Substitutions in a nanobody against a Legionella Death-on-curing family protein

Target, a Death-on-curing family protein from Legionella: MKELTYLNLQDIITLNEVILKHYPDEPTGLAKDKSLEATLNRITNHVHYNGVTGIFDIAALYAECLACQQCFNSANKRTALGSMIIFLLLNEMELNVQNDRASDMIVLLANGLVTTKELSLWLKFHCSYKPEEE

Starting nanobody, numbered sequentially along the chain: EVQLVESGGGLVQAGGSLRLSCAASGRTSSLYAMGWFRQAPGKERTFVARIRWRNGNTYYADSVKGRFTISRDNAKNTVYLQMNSLKPEDTAIYYCAANTIYNGRYEYPYWGQGTQVTVSS

Computed backbone of the complex, before any changes:
């Protein structure tokens, strides 16, 4: 069976820092009363115990968990979007929409107007398999 | 920021072998891919081989398949290019290149200085 490549804790912390380099007036770092580790463990628990094995289902879980748990002092939705896109990248998928369309989906997800499953189906229709070629 | 240092170039007779190394330093935890490009005199730089850092998948240009092997040593943050059955047309400056998961998949912002490989017949 194909093994999927996952983001680790440091990948997501660094992504938040990379995003915030462009927004120096926004507060940095992890929120005091939230656990990014616990949030990531929730994703792996869905994979191991609840049978979530599809690339798009897992990508949507990264988006939901990171957008909704407010683990960072700022840029939580932007970090959620970036983490979802990086997970797809690590697993040979390319999302073929402009970033503002993808960002809108994250906002809808965070507001409860789109479910995680609906986001997964949306990803399936807008991603293409891009294995490495010359 | 990532810094790349190549080594192992030199002069070799046709049919011979050579092994190139590329050591990465700096922010190496986020590497996505590392690989080799080459540039013959008066020609455009062309892709040779690439390895995906986290899954180990390898990709080769058609002109080197079966003769060259790319590999990695994650503990040393080093990529190797084993070049066998060398031909005069393999003569070029070989450049190591890398990107991170935060770059676009097709953008390589990090490059080494290059190492000369010369294959005499």
């Amino acid at each position: 069976m194909k093994e999927l490549t996952y983001l680790n804790l440091q990948d997501i912390i660094t992504l938040n820092e990379v995003i915030l380099k462009h927004y120096p007036d926004e507060p940095t770092g992890l929120a005091k009363d939230k656990s990014l580790e616990a949030t990531l463990n929730r994703i792996t628990n869905h994979v191991h115990y609840n049978g979530v094995t599809g690339i798009f289902d897992i990508a949507a879980l990264y988006a939901e968990c990171l957008a909704c748990q407010q683990c960072f002092n700022s840029a939580n939705k932007r970090t959620a979007l970036g983490s979802m896109i990086i997970f797809l990248l690590l697993n040979e998928m390319e999302l073929n929409v402009q970033n503002d369309r993808a960002s809108d989906m994250i906002v809808l997800l965070a507001n409860g107007l789109v479910t995680t499953k609906e986001l997964s189906l949306w990803l399936k229709f807008h991603c293409s398999y891009k294995p490495e070629e010359e | 920021e990532v810094q790349l240092v190549e080594s192992g170039g030199g002069l070799v007779q046709a049919g011979g072998s050579l092994r190139l190394s590329c050591a990465a330093s700096g922010r190496t935890s986020s590497l996505y891919a590392m690989g080799w490009f080459r540039q013959a005199p008066g020609k455009e730089r062309t892709f040779v081989a690439r390895i995906r850092w986290r899954n180990g998948n390898t990709y080769y240009a058609d002109s080197v398949k079966g003769r060259f092997t790319i590999s990695r040593d994650n503990a040393k943050n080093t990529v190797y290019l084993q070049m066998n059955s060398l031909k005069p047309e393999d003569t070029a400056i070989y450049y190591c290149a890398a990107n991170t998961i935060y770059n676009g998949r097709y953008e390589y912002p990090y490059w080494g200085q290059g190492t000369q490989v010369t294959v005499s017949s």

Every structure and binding effect described here comes from computation, not measurement.

Step 1. The binder's I101, in CDR3, packs against target D11 and I86. Can you tell whether I to Q at position 101 improves affinity?

Prediction: No, affinity drops sharply. The model finds no reliable way to seat the variant. A polar amide is probably a poor replacement for hydrocarbon beside target I86. The starting design stays.

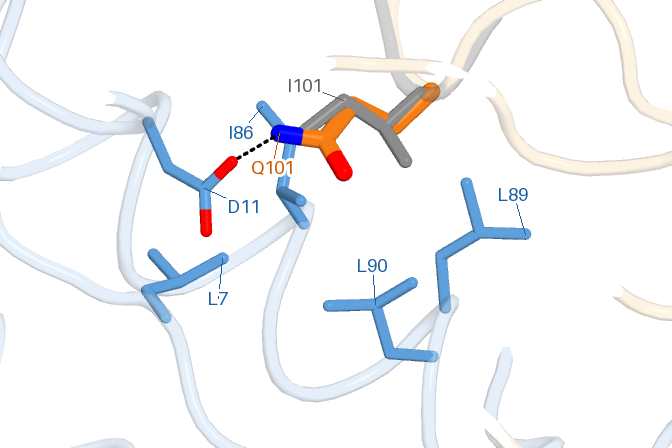
I to Q at position 101 near target D11, I86, L89 and L90, with the old side chain gray, the new one orange and the target blue. These views use one predicted model apiece and draw its polar contacts as dashes; the text counts only contacts that most of the models share.

Step 2. The binder's Y32, in CDR1, rests on target L89 and L90. Its R52, in CDR2, hydrogen bonds to the backbone of target L90 and forms a salt bridge with E92. Would Y to F at position 32, with R to Y at position 52, tighten or loosen the grip?

Prediction: Loosen it greatly. No dependable binding arrangement emerges, so the contacts cannot say which substitution is responsible. Neither is kept.

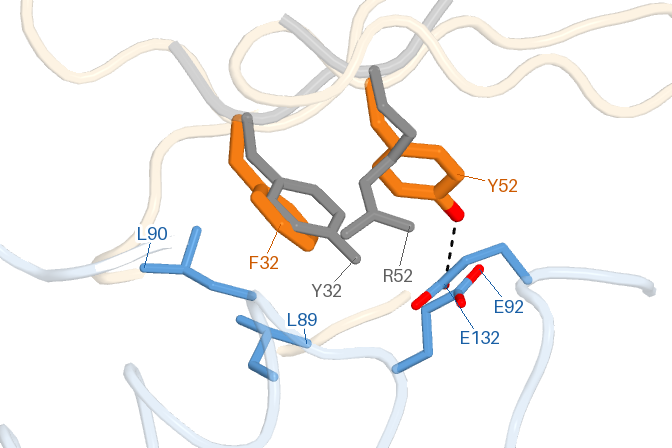
Y to F at position 32 and R to Y at position 52, with target L89, L90, E92 and E132.

Step 3. The binder's Y32 still lies against target L89 and L90. Does Y to H at position 32 reduce binding?

Prediction: Yes, it reduces it. H32 only grazes target L90, and the binder's R52 loses its salt bridge to target E92. The smaller, more polar ring seems to cover these leucines poorly, and tyrosine stays.

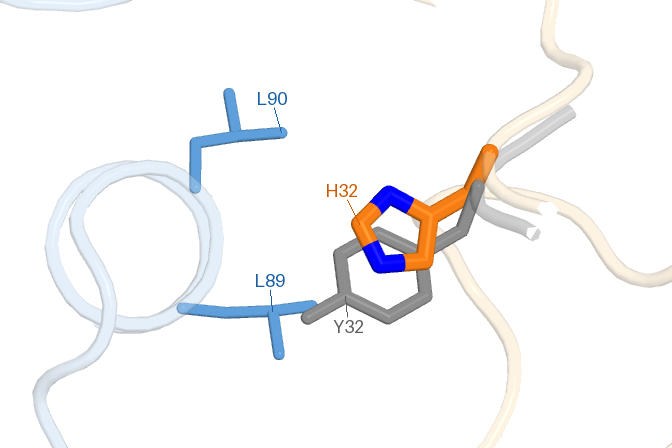
Y to H at position 32, with target L89 and L90.

Step 4. The binder's Y32 packs on target L89 and L90, while Y106, in CDR3, only brushes target E94 and K130. Suppose Y to L at position 32 and Y to S at position 106 are introduced. What happens to binding?

Prediction: It likely improves. L32 packs on target L89, and S106 makes no lasting contact. CDR2 rearranges its contacts: R50 and R52 give up their salt bridges to target E132 and E92, R50 settles against E133, R52 bonds to the L89 backbone, and N57 bonds to E92. Leucine may suit the nonpolar patch, or removing the bulky Y106 may help, but the effects cannot be separated. This pair becomes the best design so far.

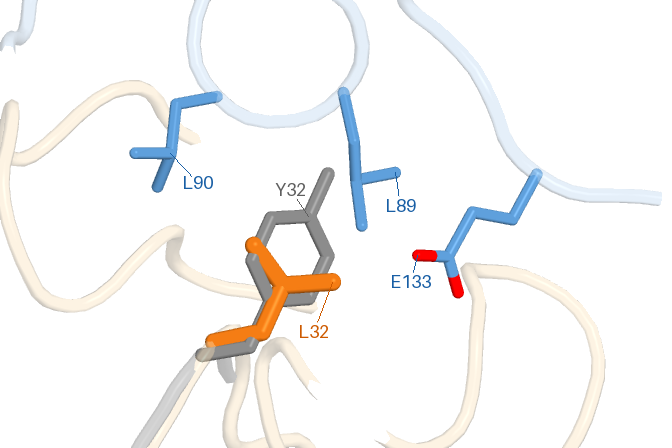
Y to L at position 32, with target L89, L90 and E133.

Step 5. In CDR3, the binder's G104 lightly touches target L89. Its R105 packs on target L89, K130 and E133 and hydrogen bonds to the backbone of K130 and E132. Is the variant with G to P at position 104 and R to G at position 105 predicted to bind more strongly?

Prediction: No, it appears to bind more weakly. P104 packs on target L89, but G105 holds nothing steadily, and the binder's L32 and R50 lose their packing. Removing the long side chain is a plausible cause, though proline may also constrain the loop. Both are discarded.

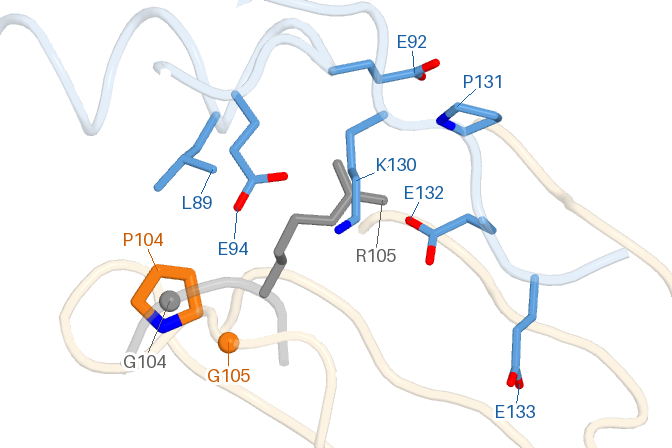
G to P at position 104 and R to G at position 105, with target L89, K130, E132 and E133.

Step 6. The binder's I101 sits against target D11 and I86. Does I to D at position 101 strengthen or weaken the complex?

Prediction: Weakens it severely. The variant cannot be placed on the target with any certainty. Aspartate would put a negative charge beside target D11 and remove the nonpolar contact with I86. Together with the glutamine result, this suggests the position needs a hydrophobic side chain. Isoleucine stays.

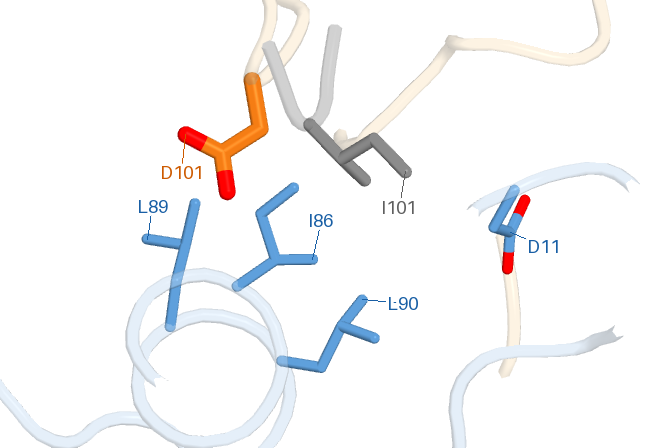
I to D at position 101, laid onto the earlier design's pose, with target D11, I86, L89 and L90.

Step 7. The binder's Y108, in CDR3, hydrogen bonds to target E133. Can you say whether Y to F at position 108 improves affinity?

Prediction: No, affinity drops. F108 has no consistent contact with the target. The substitution removes only the hydroxyl, so the lost hydrogen bond is the likely cost. Tyrosine is retained.

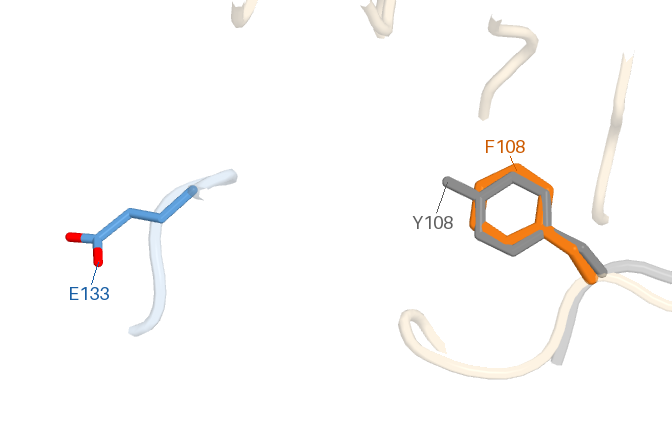
Y to F at position 108, with target E133.

Step 8. In CDR2, the binder's R50 hydrogen bonds to the backbone of target P131 and both packs and forms a salt bridge with E133. Its N55 just reaches target T5, L90 and E92. Would R to F at position 50, with N to F at position 55, tighten or loosen the grip?

Prediction: Loosen it greatly. The model settles on no trustworthy complex. Phenylalanine cannot reproduce arginine's polar bonds to the acidic end of the target, which may matter, although F55 could also contribute. Neither is carried forward.

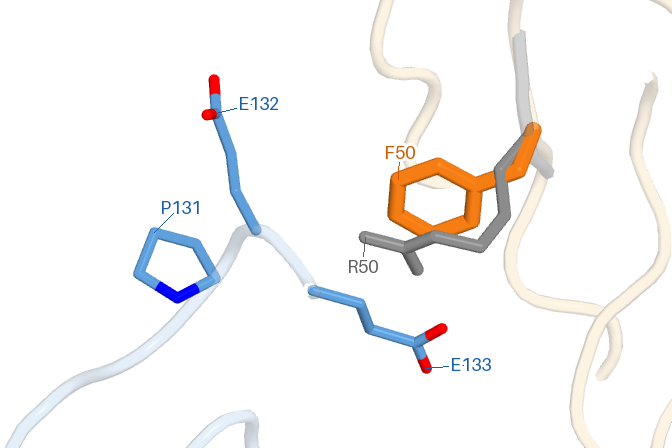
R to F at position 50, laid onto the earlier design's pose, with target P131, E132 and E133.

Step 9. The binder's R105 lies along target L89, K130 and E133, bonding to the backbone of K130 and E132. Does R to K at position 105 reduce binding?

Prediction: No, binding holds. K105 instead packs and forms a salt bridge with target E94 and bonds to the L95 backbone. The binder's L32 and I101 gain packing on target L90, and R52 on E92. A long, positive side chain apparently has a choice of partners here. With no clear gain, arginine stays.

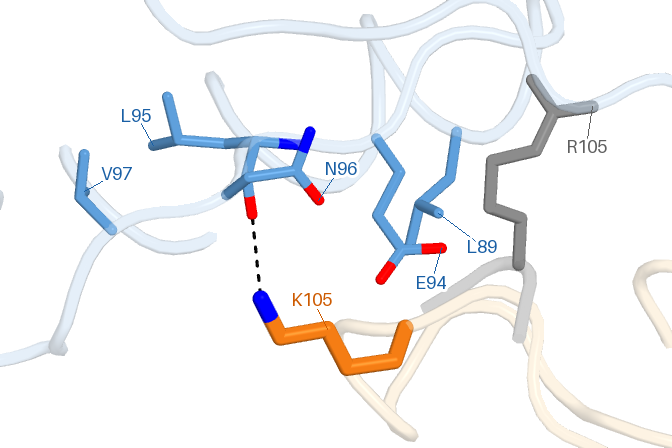
R to K at position 105, with the old binder laid onto the new pose, near target L89, E94 and L95.

Step 10. The binder's R52 hydrogen bonds to the backbone of target L89, while N103, in CDR3, has no regular partner. Suppose R to F at position 52 and N to T at position 103 are introduced. What happens to binding?

Prediction: It likely improves. F52 packs on target E92, and T103 also has no regular partner. The binder's L32 and R54 gain packing on target L90, and Y59 on E92, while R50 and R105 shed some contacts. The ring lying against glutamate's carbon chain may explain the gain, but threonine could act through loop shape. Tyrosine at 52 fared badly in another combination, so not just any ring can be assumed to work. Both substitutions enter the best design so far.

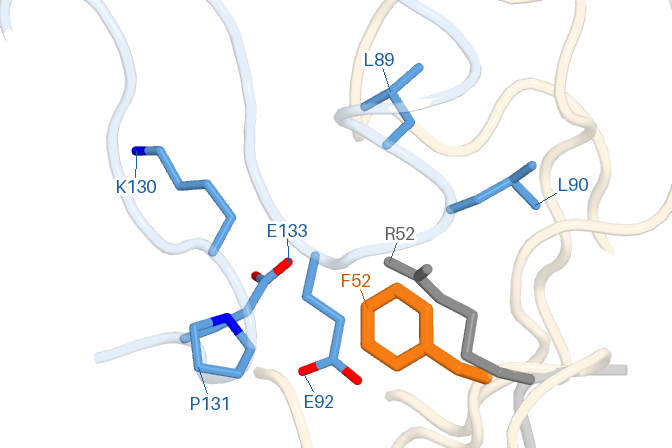
R to F at position 52, with target L89, L90, E92 and P131.

Step 11. In the best design so far, the binder's S106 hydrogen bonds to target E94 through both its side chain and its backbone. Is the variant with S to M at position 106 predicted to bind more strongly?

Prediction: Yes, it appears to bind more strongly. M106 keeps the backbone bond and packs on target L89, E92 and E94. Its flexible, nonpolar chain seems to fill space that serine cannot reach and the original tyrosine hardly used, outweighing the lost hydroxyl bond. Methionine is carried forward.

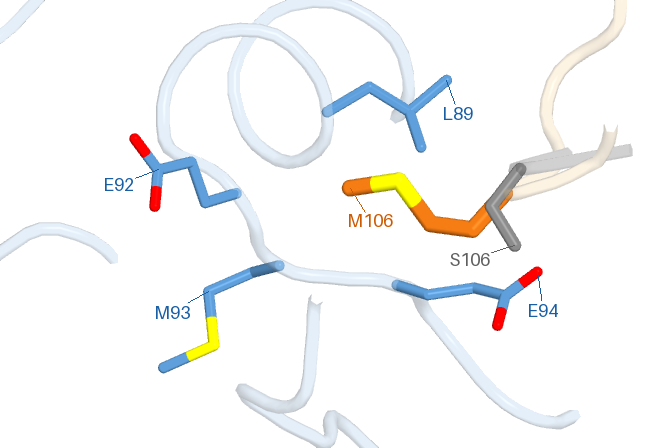
S to M at position 106, with target L89, E92, M93 and E94.

Step 12. The binder's N55 now hydrogen bonds to target E92. Does N to R at position 55 strengthen or weaken the complex?

Prediction: Weakens it. Yet R55 packs and forms a salt bridge with target E92, and bonds to T5, N91 and the E3 backbone. These contacts do not explain the decline, though the binder's R27 also comes near the like-charged target K21. Asparagine stays.

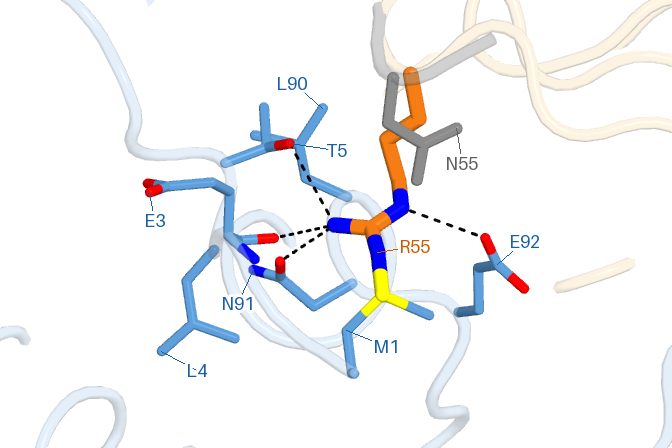
N to R at position 55, with target E3, T5, N91 and E92.

Step 13. The binder's L32 packs on target L89 and L90. Its Y59, in CDR2, hydrogen bonds to target E92 and Y129 and packs on E92 and P131. Can you tell whether L to M at position 32, with Y to L at position 59, improves affinity?

Prediction: No, affinity drops sharply. M32 still covers both leucines, but L59 keeps only the contact with target P131. The binder's R50 gains a salt bridge to target E92 and loses its bond to the P131 backbone, and F47 and R54 lose packing. Losing tyrosine's ring and hydroxyl looks the likelier cause, though it is not tested alone. Neither substitution is kept.

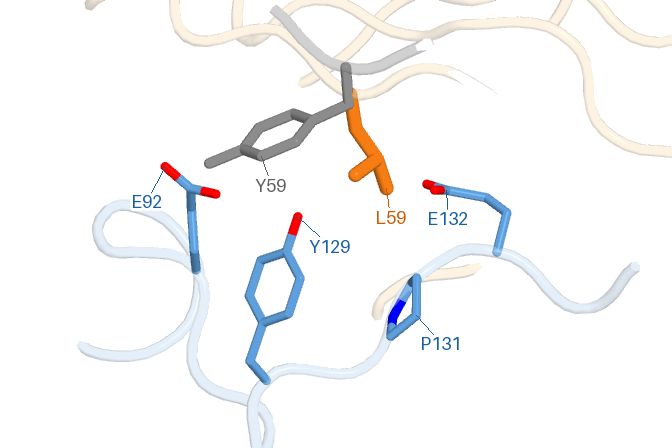
Y to L at position 59, with target E92, Y129, P131 and E132.

Step 14. The binder's F52 packs on target E92 and P131. Would F to S at position 52 tighten or loosen the grip?

Prediction: Loosen it greatly. S52 hydrogen bonds to target E92 and the binder's R50 forms a salt bridge with it, but the ring's packing is gone, as are the bonds from the binder's N55 and N57 to E92. The binder's R27 again approaches target K21. Phenylalanine probably both fills this space and helps position its neighbors, and it stays.

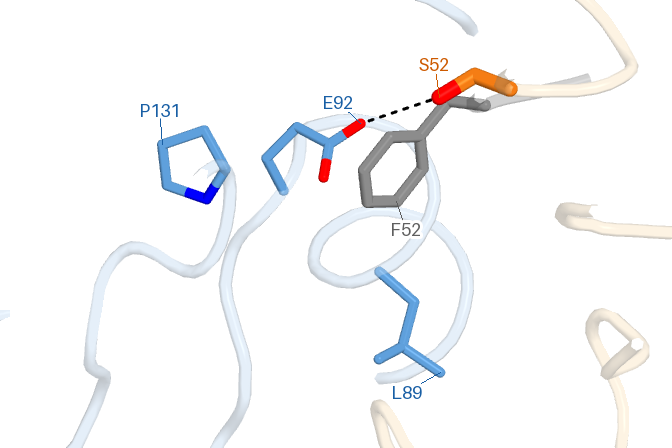
F to S at position 52, with target L89, E92 and P131.

Step 15. The binder's F52 lies on target E92 and P131, and G104 skims target I85 and L89. Does F to W at position 52, with G to I at position 104, reduce binding?

Prediction: Yes, it reduces it. W52 packs on target E92 but not P131, and I104 packs on I85 and I86. The binder's R105 loses its packing and salt bridge with target E94, and framework residue F47 leaves E133. Added bulk at either position may displace neighboring contacts. Both are discarded.

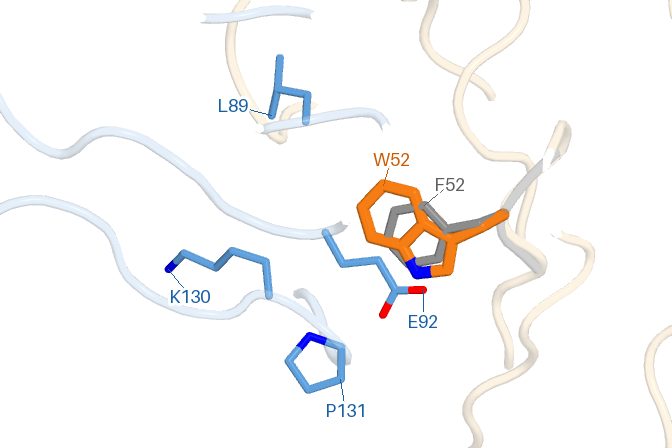
F to W at position 52, with target L89, E92, K130 and P131.

Step 16. The binder's L32 covers target L89 and L90, while M106 packs on target L89, E92 and E94 and bonds to E94 through its backbone. Suppose L to N at position 32 and M to G at position 106 are introduced. What happens to binding?

Prediction: It probably weakens a great deal. N32 scarcely reaches target L90, and G106 makes no stable contact. The binder shifts, with F52 leaving target E92 and CDR2 moving onto E132 and E134. Both substitutions remove nonpolar cover from target L89, which may undermine the original placement. Neither is retained.

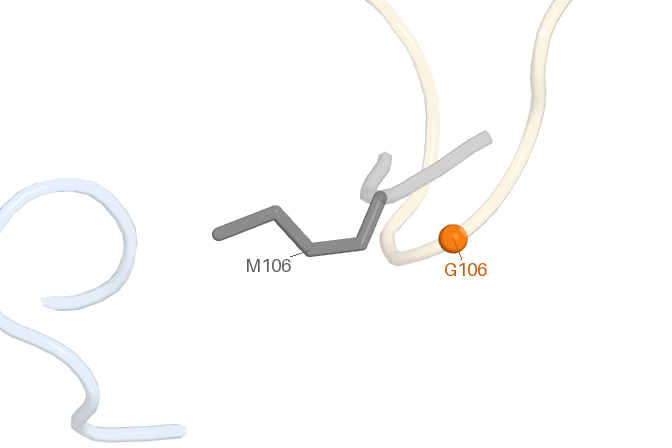
M to G at position 106, with the old binder laid onto the new pose and no target residue near enough to draw.

Step 17. The binder's L32 packs on target L89 and L90. Its Y102, in CDR3, packs on target T14, L15 and I86 and hydrogen bonds to the D11 backbone. Is the variant with L to F at position 32 and Y to I at position 102 predicted to bind more strongly?

Prediction: No, it appears to bind far more weakly. F32 keeps both leucine contacts, but I102 touches only target V18. The binder's R50, R54 and Y59 lose contacts, and R27 nears target K21. Isoleucine lacks tyrosine's reach and hydroxyl, a likely cause, although F32 may share the blame. Both are discarded.

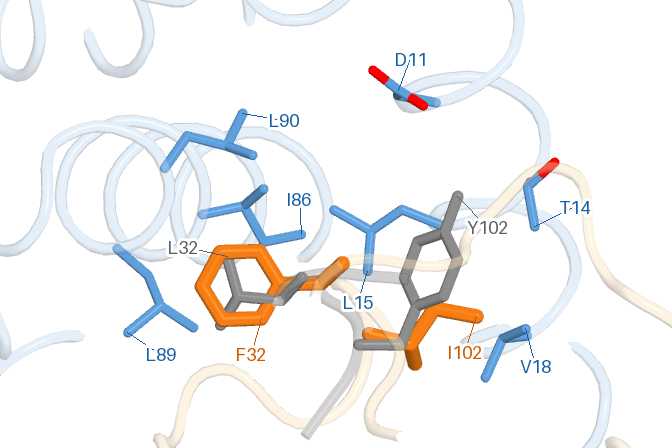
L to F at position 32 and Y to I at position 102, with target D11, T14, L15, V18, I86, L89 and L90.

The best design overall comes from step 11 and differs from the start by Y to L at position 32, R to F at position 52, N to T at position 103 and Y to M at position 106. It is predicted to bind far better than the starting nanobody, with a confidently modelled interface.

Final design: EVQLVESGGGLVQAGGSLRLSCAASGRTSSLLAMGWFRQAPGKERTFVARIFWRNGNTYYADSVKGRFTISRDNAKNTVYLQMNSLKPEDTAIYYCAANTIYTGRMEYPYWGQGTQVTVSS

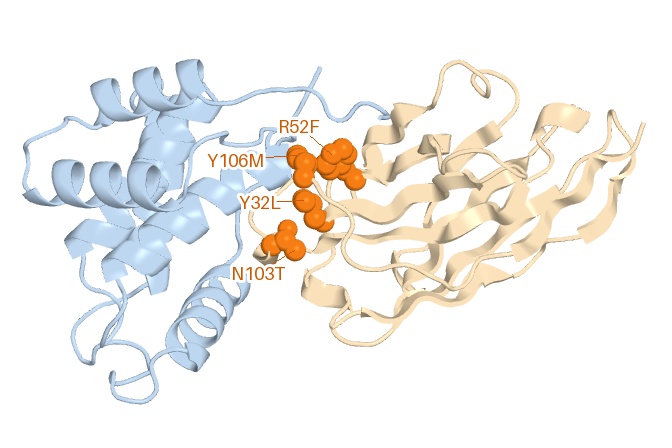
The whole final complex, with the target pale blue, the binder pale orange and the side chains that differ from the start as orange spheres.

The predictions favor a binder that covers the target's helical patch of L15, I86, L89 and L90 with nonpolar surface. That means isoleucine at binder position 101, leucine at 32 and flexible methionine at 106, with tyrosine at 102 to pack and also bond to the target D11 backbone. Around target E92 and P131, they favor phenylalanine at 52 and tyrosine at 59, supported by hydrogen bonds from the binder's N55 and N57 to E92. Positive side chains complete the interface: the binder's R54 pairs with target D11, R50 bonds to the backbone of P131 and E132, and arginine or lysine at 105 can pair with E94. The hydroxyl of the binder's Y108 also seems worth keeping, though its bond to target E133 is not among the final model's contacts.

The predictions argue against polar or acidic residues at binder position 101, histidine at 32, serine at 52 and arginine at 55. Less certainly, since these come from paired substitutions, they discourage replacing the binder's R50, Y59 or Y102 with purely nonpolar residues, enlarging G104, or cutting 105 or 106 back to glycine. Close nonpolar fit with well-placed hydrogen bonds appears to matter more here than an extra salt bridge.